# Mutating an antibody Fv against a CYTH domain-containing protein

The target was a CYTH domain-containing protein from a marine sediment metagenome: MKFKLNLAERLTLLNLIPKENNFSTLRIIRKFTKELGISDGEYKEFDIVQEGEKITWNVERGLKEKEFEIGEVANQLIVTALEKLDTDKKLEQVHFTIYEKFVKTEKE

The starting Fv, with each chain numbered sequentially: VH: EVHLVESGGGLVQPGRSLRLSCAASGFTSSHYTSHWVRQAPGKGLEWVSDISGSGIYIGYADSVKGRFTVSRDNAKNSLYLQMNSLRGEDTAIYYCAKSSAELKRRGITVEYVWGQGTTVTVSS VL: DIQMTQSPILLSASVGDRVTITCRASQSVSNSLNWYQQRTNGSPRLLIYAASDLASGVPSRFSGSGSGTDFTLTINSLQPDDEADYYCQQVDPDSPRTFGAGTRLEIK

Co-folded model of the target and the binder:
């Protein structure tokens, strides 16, 4: 499945994906995390500055979307994580667009 | 708390030059993108120029390209707009602004800070 | 350049009303669209970024919607302090960042 994601959505997904699973699933998560992760060239492109755990970037450039292929297993992990946040009443505004892209279908 | 103060505006004749400055206080980070936006009397907002935190990405409106130059001095936390070959249509209030997006554990924050503006009047 | 057509130019409404302001781009800008408020004799203030994301400190009665070419700013339950000029701006980093012509909102 193909998704168009901006920088904030990519970073939010990277924070959302579980860190613990069986070996076969962790292999898929590792590949997905590498593909979704920020490349060295993208640090320059987005004007990213990292200070410890704080990451900042150029607002306008960060809104530009890139296309990513997301496999069925990774997609299900994302959907499950988002649905758990919803069930637990822990969804935040940062999750809104990825919830719409991954959990909800397009609306009329 | 971030504060931006523009300076260098004034009354000048057509064809002359001015240099605007924007001084930032309350932060010293080089990660902010800096913007110049102007507003002619009784008119709407018009984007003039921006410059990325690194200085690599610079943009200009077609109306000022070739006449205006944006620059930054991160050590002085300052932004500049050199305006050459001024015209009557350059008459406006000039605002500086700074923007940055940040990812925190609780979410994304976007900062967009504006100065109060400095007035440029180009008149014979 | 991407032209931004904003309507209406002038809007008059009462405290408590729900109002909408629209902005149309001459070509797709995806969600790279900001909304600003400017009170009389004041500097601009960011209300909405990424078409629908509320800026910090902005009341939830403000909302943005749309993507591509058609965008809407909605103000629910108008307050006296909402009397201002409102501007959209497309912020595609590959083109000049163009503003709409503005909408003046007057409160009766």
């Amino acid at each position: 499945m193909k998704f168009k994601l901006n920088l904030a959505e990519r970073l939010t997904l990277l924070n959302l994906i579980p860190k613990e699973n069986n070996f076969s699933t962790l292999r898929i998560i590792r590949k997905f995390t590498k593909e979704l992760g920020i490349s060295d060239g993208e640090y320059k492109e987005f004007d990213i500055v990292q200070e410890g755990e704080k990451i900042t970037w150029n607002v306008e450039r960060g809104l530009k979307e890139k296309e990513f292929e997301i496999g069925e297993v990774a997609n299900q992990l994302i959907v499950t994580a988002l649905e758990k946040l919803d069930t637990d009443k822990k969804l935040e505004q940062v999750h809104f667009t990825i919830y719409e892209k991954f959990v909800k279908t397009e609306k009329e | 708390e971030v504060h931006l103060v523009e300076s260098g505006g004034g009354l000048v004749q057509p064809g002359r030059s001015l240099r605007l400055s924007c001084a930032a206080s309350g932060f010293t980070s080089s990660h902010y993108t800096s913007h110049w936006v102007r507003q002619a009397p009784g008119k709407g907002l018009e984007w003039v120029s921006d410059i990325s935190g690194s200085g690599i990405y610079i943009g200009y409106a077609d109306s000022v390209k070739g006449r205006f130059t944006v620059s930054r001095d991160n050590a002085k936390n300052s932004l500049y707009l050199q305006m050459n070959s001024l015209r009557g249509e350059d008459t406006a209030i000039y605002y500086c602004a700074k923007s940055s997006a940040e990812l925190k554990r609780r979410g994304i924050t976007v900062e967009y800070v504006w100065g109060q503006g400095t007035t440029v009047t180009v008149s014979s | 350049d991407i032209q931004m057509t904003q309507s209406p130019i002038l809007l008059s409404a009462s405290v408590g009303d729900r109002v909408t302001i629209t902005c149309r781009a001459s070509q797709s800008v995806s969600n790279s669209l900001n909304w600003y408020q400017q009170r009389t004799n004041g500097s601009p203030r960011l209300l909405i970024y990424a078409a629908s994301d509320l800026a910090s400190g902005v009341p939830s009665r403000f909302s943005g919607s749309g993507s591509g070419t058609d965008f809407t700013l909605t103000i629910n339950s108008l307050q006296p302090d909402d009397e201002a000029d409102y501007y959209c701006q497309q912020v595609d980093p590959d083109s000049p960042r163009t503003f709409g012509a503005g909408t003046r909102l007057e409160i009766k």

All structures and binding effects here were computed, and none was tested by experiment.

1. We begin with heavy-chain L103S. The leucine lay against target L11 and W57 and formed a backbone hydrogen bond with target I55. With L103S in place, the binder was predicted to match the running best, our starting Fv. Serine lost L11 but kept W57 and the hydrogen bond, suggesting that the backbone mattered more here than side-chain bulk. Leucine stayed.

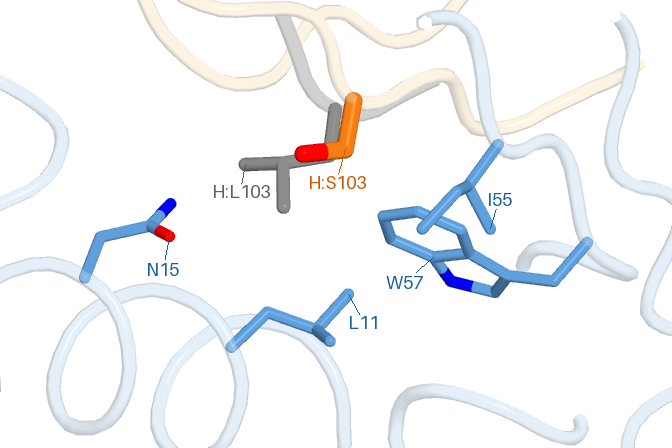
Heavy-chain L103S near target L11, N15, I55 and W57, with the old side chain gray, the new one orange and target residues blue. Each close-up shows one of several predicted models, with close polar atoms joined by dashes; the discussion ignores those that don't recur across predictions.

2. Heavy-chain R106Y replaced an arginine that only grazed target E92. In silico, the variant's affinity was on par with the running best. Tyrosine merely brushed target E92 and Q93, apparently trading one marginal contact for another, and was set aside.

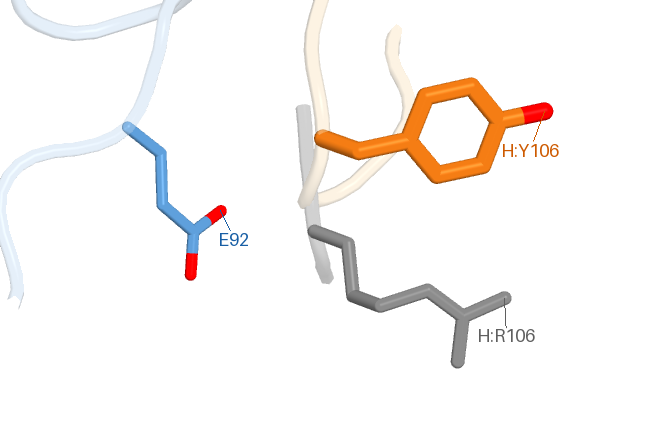
Heavy-chain R106Y beside target E92.

3. This design paired heavy-chain K104L with light-chain V91T. The lysine had no lasting target contact, while the valine rested against target E60. Next to the running best, the variant was predicted to bind better, and both mutations were carried forward. Leucine met target E53 and K54, plausibly along their hydrocarbon stems, while threonine eased away from target E60. Salt bridges also appeared from heavy-chain R106 to target E92 and from light-chain D94 to target R61. Neither mutation could be credited alone.

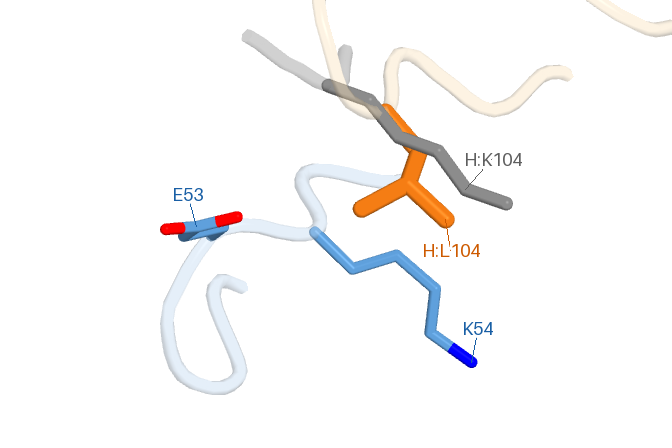
Heavy-chain K104L beside target E53 and K54.

4. Heavy-chain V110I enlarged a side chain that sat against target V59. With V110I in place, the modeled binder matched the running best. Isoleucine kept that nonpolar contact while others came and went elsewhere, so the extra carbon seemed merely tolerated. Valine stayed.

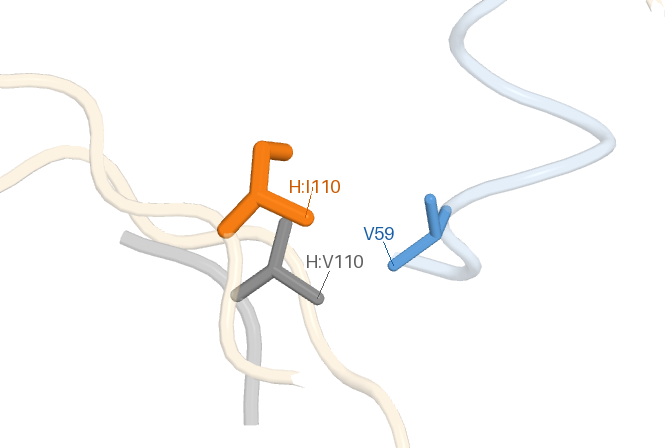
Heavy-chain V110I beside target V59.

5. Next came heavy-chain T33S and S100K. The threonine hydrogen-bonded to target N58, and the serine skimmed target T56, W57 and V59. In silico, affinity was level with the running best, and neither mutation was kept. Heavy-chain S33 preserved the hydrogen bond, presumably through its own hydroxyl, and the lysine found no firmer contact than the serine had.

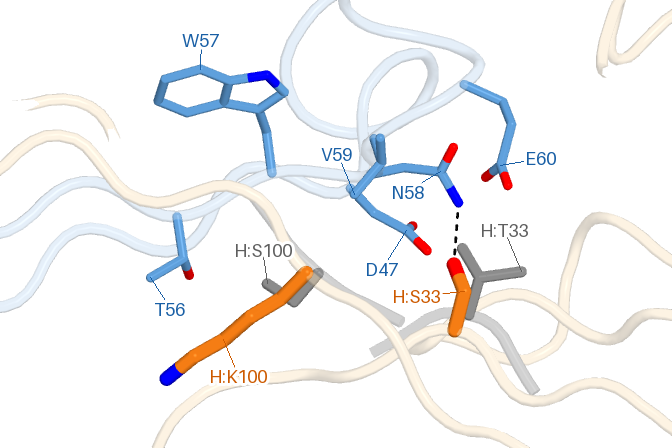
Heavy-chain T33S and S100K with target D47, T56, W57, N58, V59 and E60.

6. Heavy-chain R106Y returned, now replacing an arginine that leaned on target E92 and formed a salt bridge with it. Next to the running best, the variant was expected to bind about equally well. Tyrosine hardly reached E92, so the bridge was probably worth little, as is common for charge pairs exposed to water. Arginine stayed.

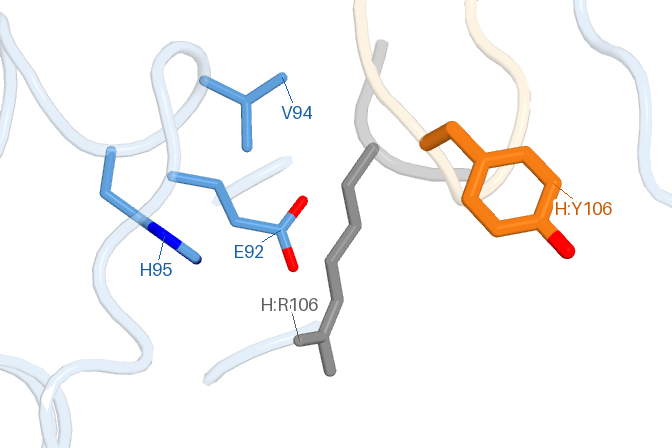
Heavy-chain R106Y with target E92, V94 and H95.

7. Heavy-chain S99K changed a serine in faint contact with target V59 and E60. With S99K in place, the binder was predicted to underperform the running best by a wide margin, and the mutation was dropped. Lysine pressed against both residues and formed a salt bridge with E60. However, light-chain D92 and D94 lost their bridges to target K64 and R61, and heavy-chain H31 lost target T56. Accommodating the long side chain may have disturbed the surrounding interface.

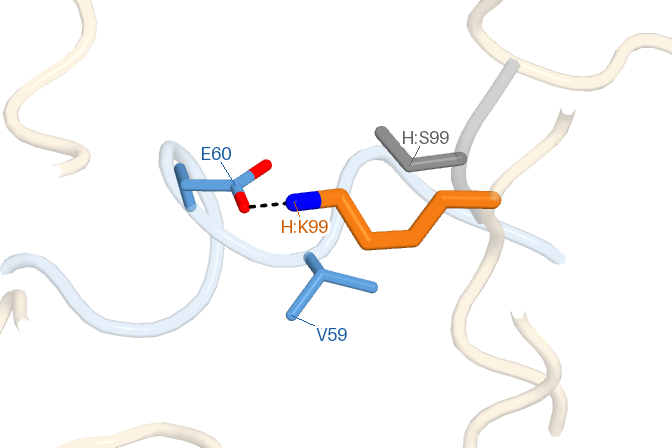
Heavy-chain S99K beside target V59 and E60.

8. One residue along, heavy-chain S100R replaced the serine that skimmed target T56, W57 and V59. In silico, the variant's affinity improved over the running best, and the mutation was carried forward. Arginine settled against target T56 as heavy-chain H31 lost that contact. This closer fit, which lysine had not achieved, may have helped. But arginine also put positive charge near target K54, so the contacts explained the gain only partly.

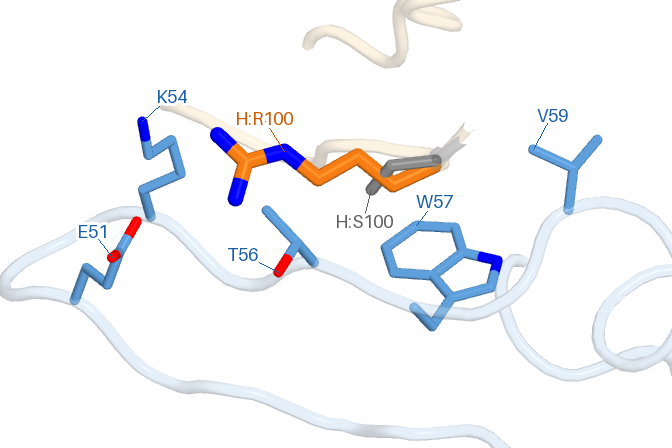
Heavy-chain S100R with target E51, K54, T56, W57 and V59.

9. Heavy-chain I56L and A101L came together. The isoleucine touched target K44, while the alanine nestled against target W57 and V59 and shared a backbone hydrogen bond with W57. Next to the running best, the variant was predicted to bind worse, and both mutations were discarded. Those contacts all survived, and heavy-chain L101 also reached target L63. Its bulk may have strained the backbone pairing, though the design could not separate the two mutations.

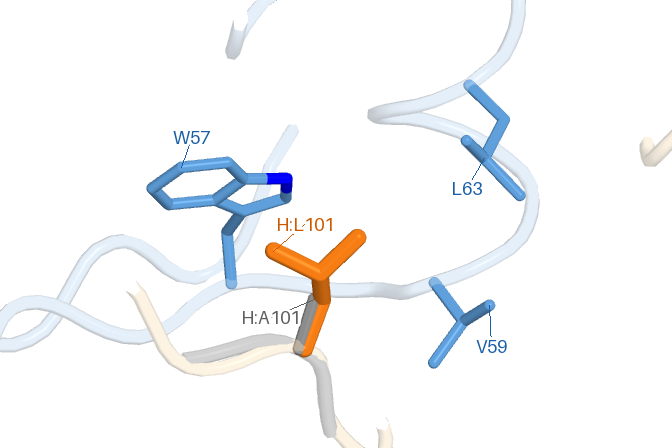
Heavy-chain A101L with target W57, V59 and L63.

10. This design combined heavy-chain R100E and L104W. The arginine contacted target T56 near target K54, and the leucine lay along target E53 and K54. With both in place, the modeled binder fell far short of the running best, so neither was kept. Glutamate still touched T56, and tryptophan still touched E53 and K54. The contacts did not explain the loss, although an acid near this partly acidic strand, or an oversized ring, might have contributed.

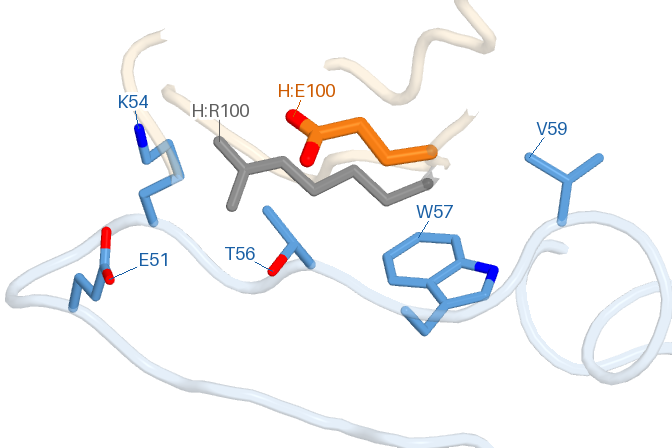
Heavy-chain R100E with target E51, K54, T56, W57 and V59.

11. Heavy-chain A101I changed only the alanine against target W57 and V59. In silico, affinity declined relative to the running best, and alanine stayed. Like leucine, isoleucine kept the backbone bond and reached target L63. Its neighbors shifted, with heavy-chain L103 losing target L11 and heavy-chain I108 exchanging target V94 for A8. Both results at this position suggested that extra bulk spoiled the loop's fit.

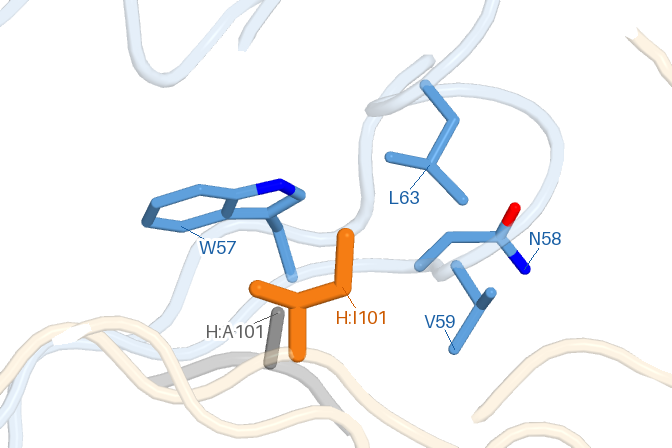
Heavy-chain A101I with target W57, N58, V59 and L63.

12. Heavy-chain Y57L and I108T replaced a tyrosine lying across target E45 and R61 and an isoleucine touching target V94. Next to the running best, the variant was expected to bind worse, and it was set aside. Leucine held only R61, threonine moved to target W57, and heavy-chain L104 lost target E53 and K54. Losing the broad ring, the nonpolar isoleucine or both may have loosened the interface.

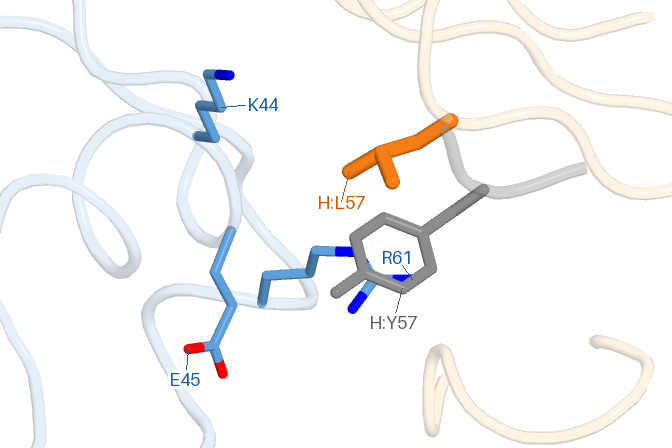
Heavy-chain Y57L with target K44, E45 and R61.

13. Light-chain P93V altered a proline seated among target E60, R61 and K64. With P93V in place, the binder was predicted to match the running best. Valine touched the same residues, suggesting that a compact nonpolar side chain sufficed without the ring. Proline stayed.

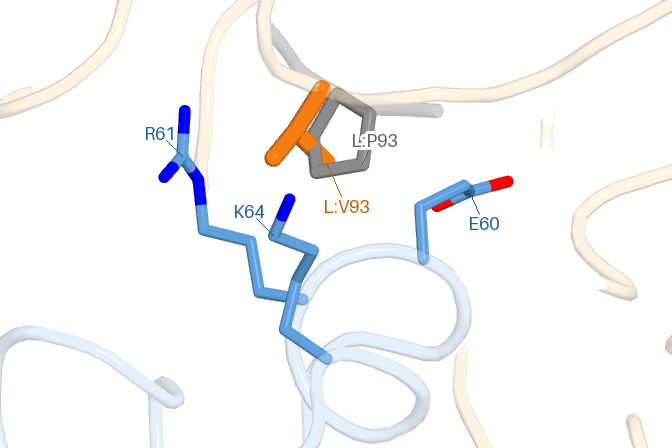
Light-chain P93V with target E60, R61 and K64.

14. Light-chain R97K exchanged an arginine that had no persistent contact with the target. In silico, the variant's affinity was on par with the running best. Lysine kept the charge and only grazed target E60, probably too lightly to matter. It was not retained.

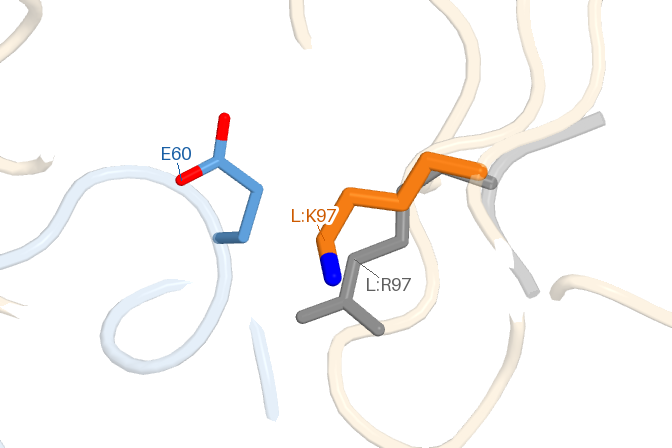
Light-chain R97K beside target E60.

15. Heavy-chain R100S and L104R revisited the arginine on target T56 and the leucine along target E53 and K54. Next to the running best, the variant was predicted to bind far worse, and both mutations were dropped. Serine made only glancing contacts again, while heavy-chain R104 gave up leucine's packing and brought positive charge close to target K54. Undoing the earlier gain probably cost something, and that repulsion may have compounded it.

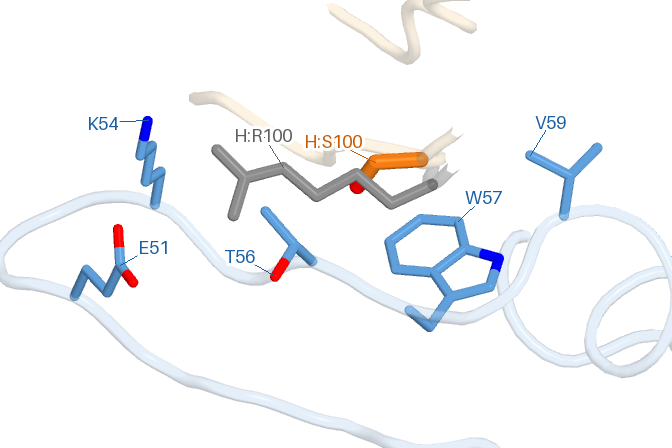
Heavy-chain R100S with target E51, K54, T56, W57 and V59.

16. Heavy-chain E102V and G107K replaced a glutamate resting on target K54 and T56 and a glycine that just reached target V94. With both in place, the binder was predicted to outperform the running best, and both were kept. Valine preserved the glutamate's contacts, while lysine found no stable partner. Valine may have suited the extended backbone, or the more positive loop may have suited nearby target acids. The contacts did not settle which mutation helped.

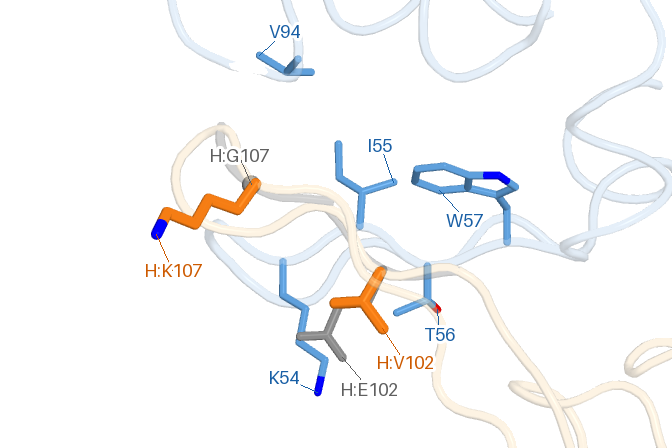
Heavy-chain E102V and G107K with target K54, I55, T56, W57 and V94.

That design was the best overall, with a confidently modeled interface and far better predicted binding than the start. It carried heavy-chain S100R, E102V, K104L and G107K, plus light-chain V91T: VH: EVHLVESGGGLVQPGRSLRLSCAASGFTSSHYTSHWVRQAPGKGLEWVSDISGSGIYIGYADSVKGRFTVSRDNAKNSLYLQMNSLRGEDTAIYYCAKSRAVLLRRKITVEYVWGQGTTVTVSS VL: DIQMTQSPILLSASVGDRVTITCRASQSVSNSLNWYQQRTNGSPRLLIYAASDLASGVPSRFSGSGSGTDFTLTINSLQPDDEADYYCQQTDPDSPRTFGAGTRLEIK

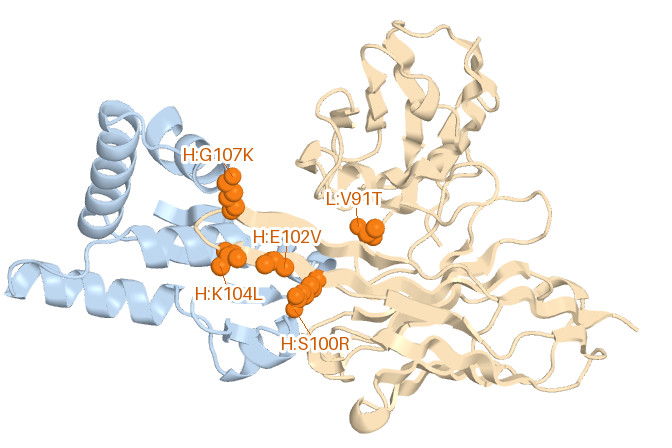
The final complex, with the target pale blue, the binder pale orange and side chains that differ from the start as orange spheres.

So what did this target want? The predictions favored a heavy-chain CDR3 running along target residues 53 to 59, with the backbones of heavy-chain 101 and 103 bonded to target W57 and I55. In that loop they preferred small residues at 99 and 101 and arginine at 100. Moderate nonpolar side chains at 102 and 104 also featured, though each arrived with another mutation. Around the loop, heavy-chain T33 and S54 offered hydrogen bonds to target N58 and D47, heavy-chain Y57 and I108 supplied aromatic and aliphatic packing, and light-chain D92 and D94 paired with target K64.

The substitutions tried at heavy-chain 33, 103, 106 and 110 and light-chain 93 and 97 changed little. On the heavy chain, the predictions disfavored lysine at 99, bulk at 101, shrinking 57 and 108 together, and replacing R100 and L104 together. Extra contacts, even a salt bridge, were no guarantee of better predicted binding.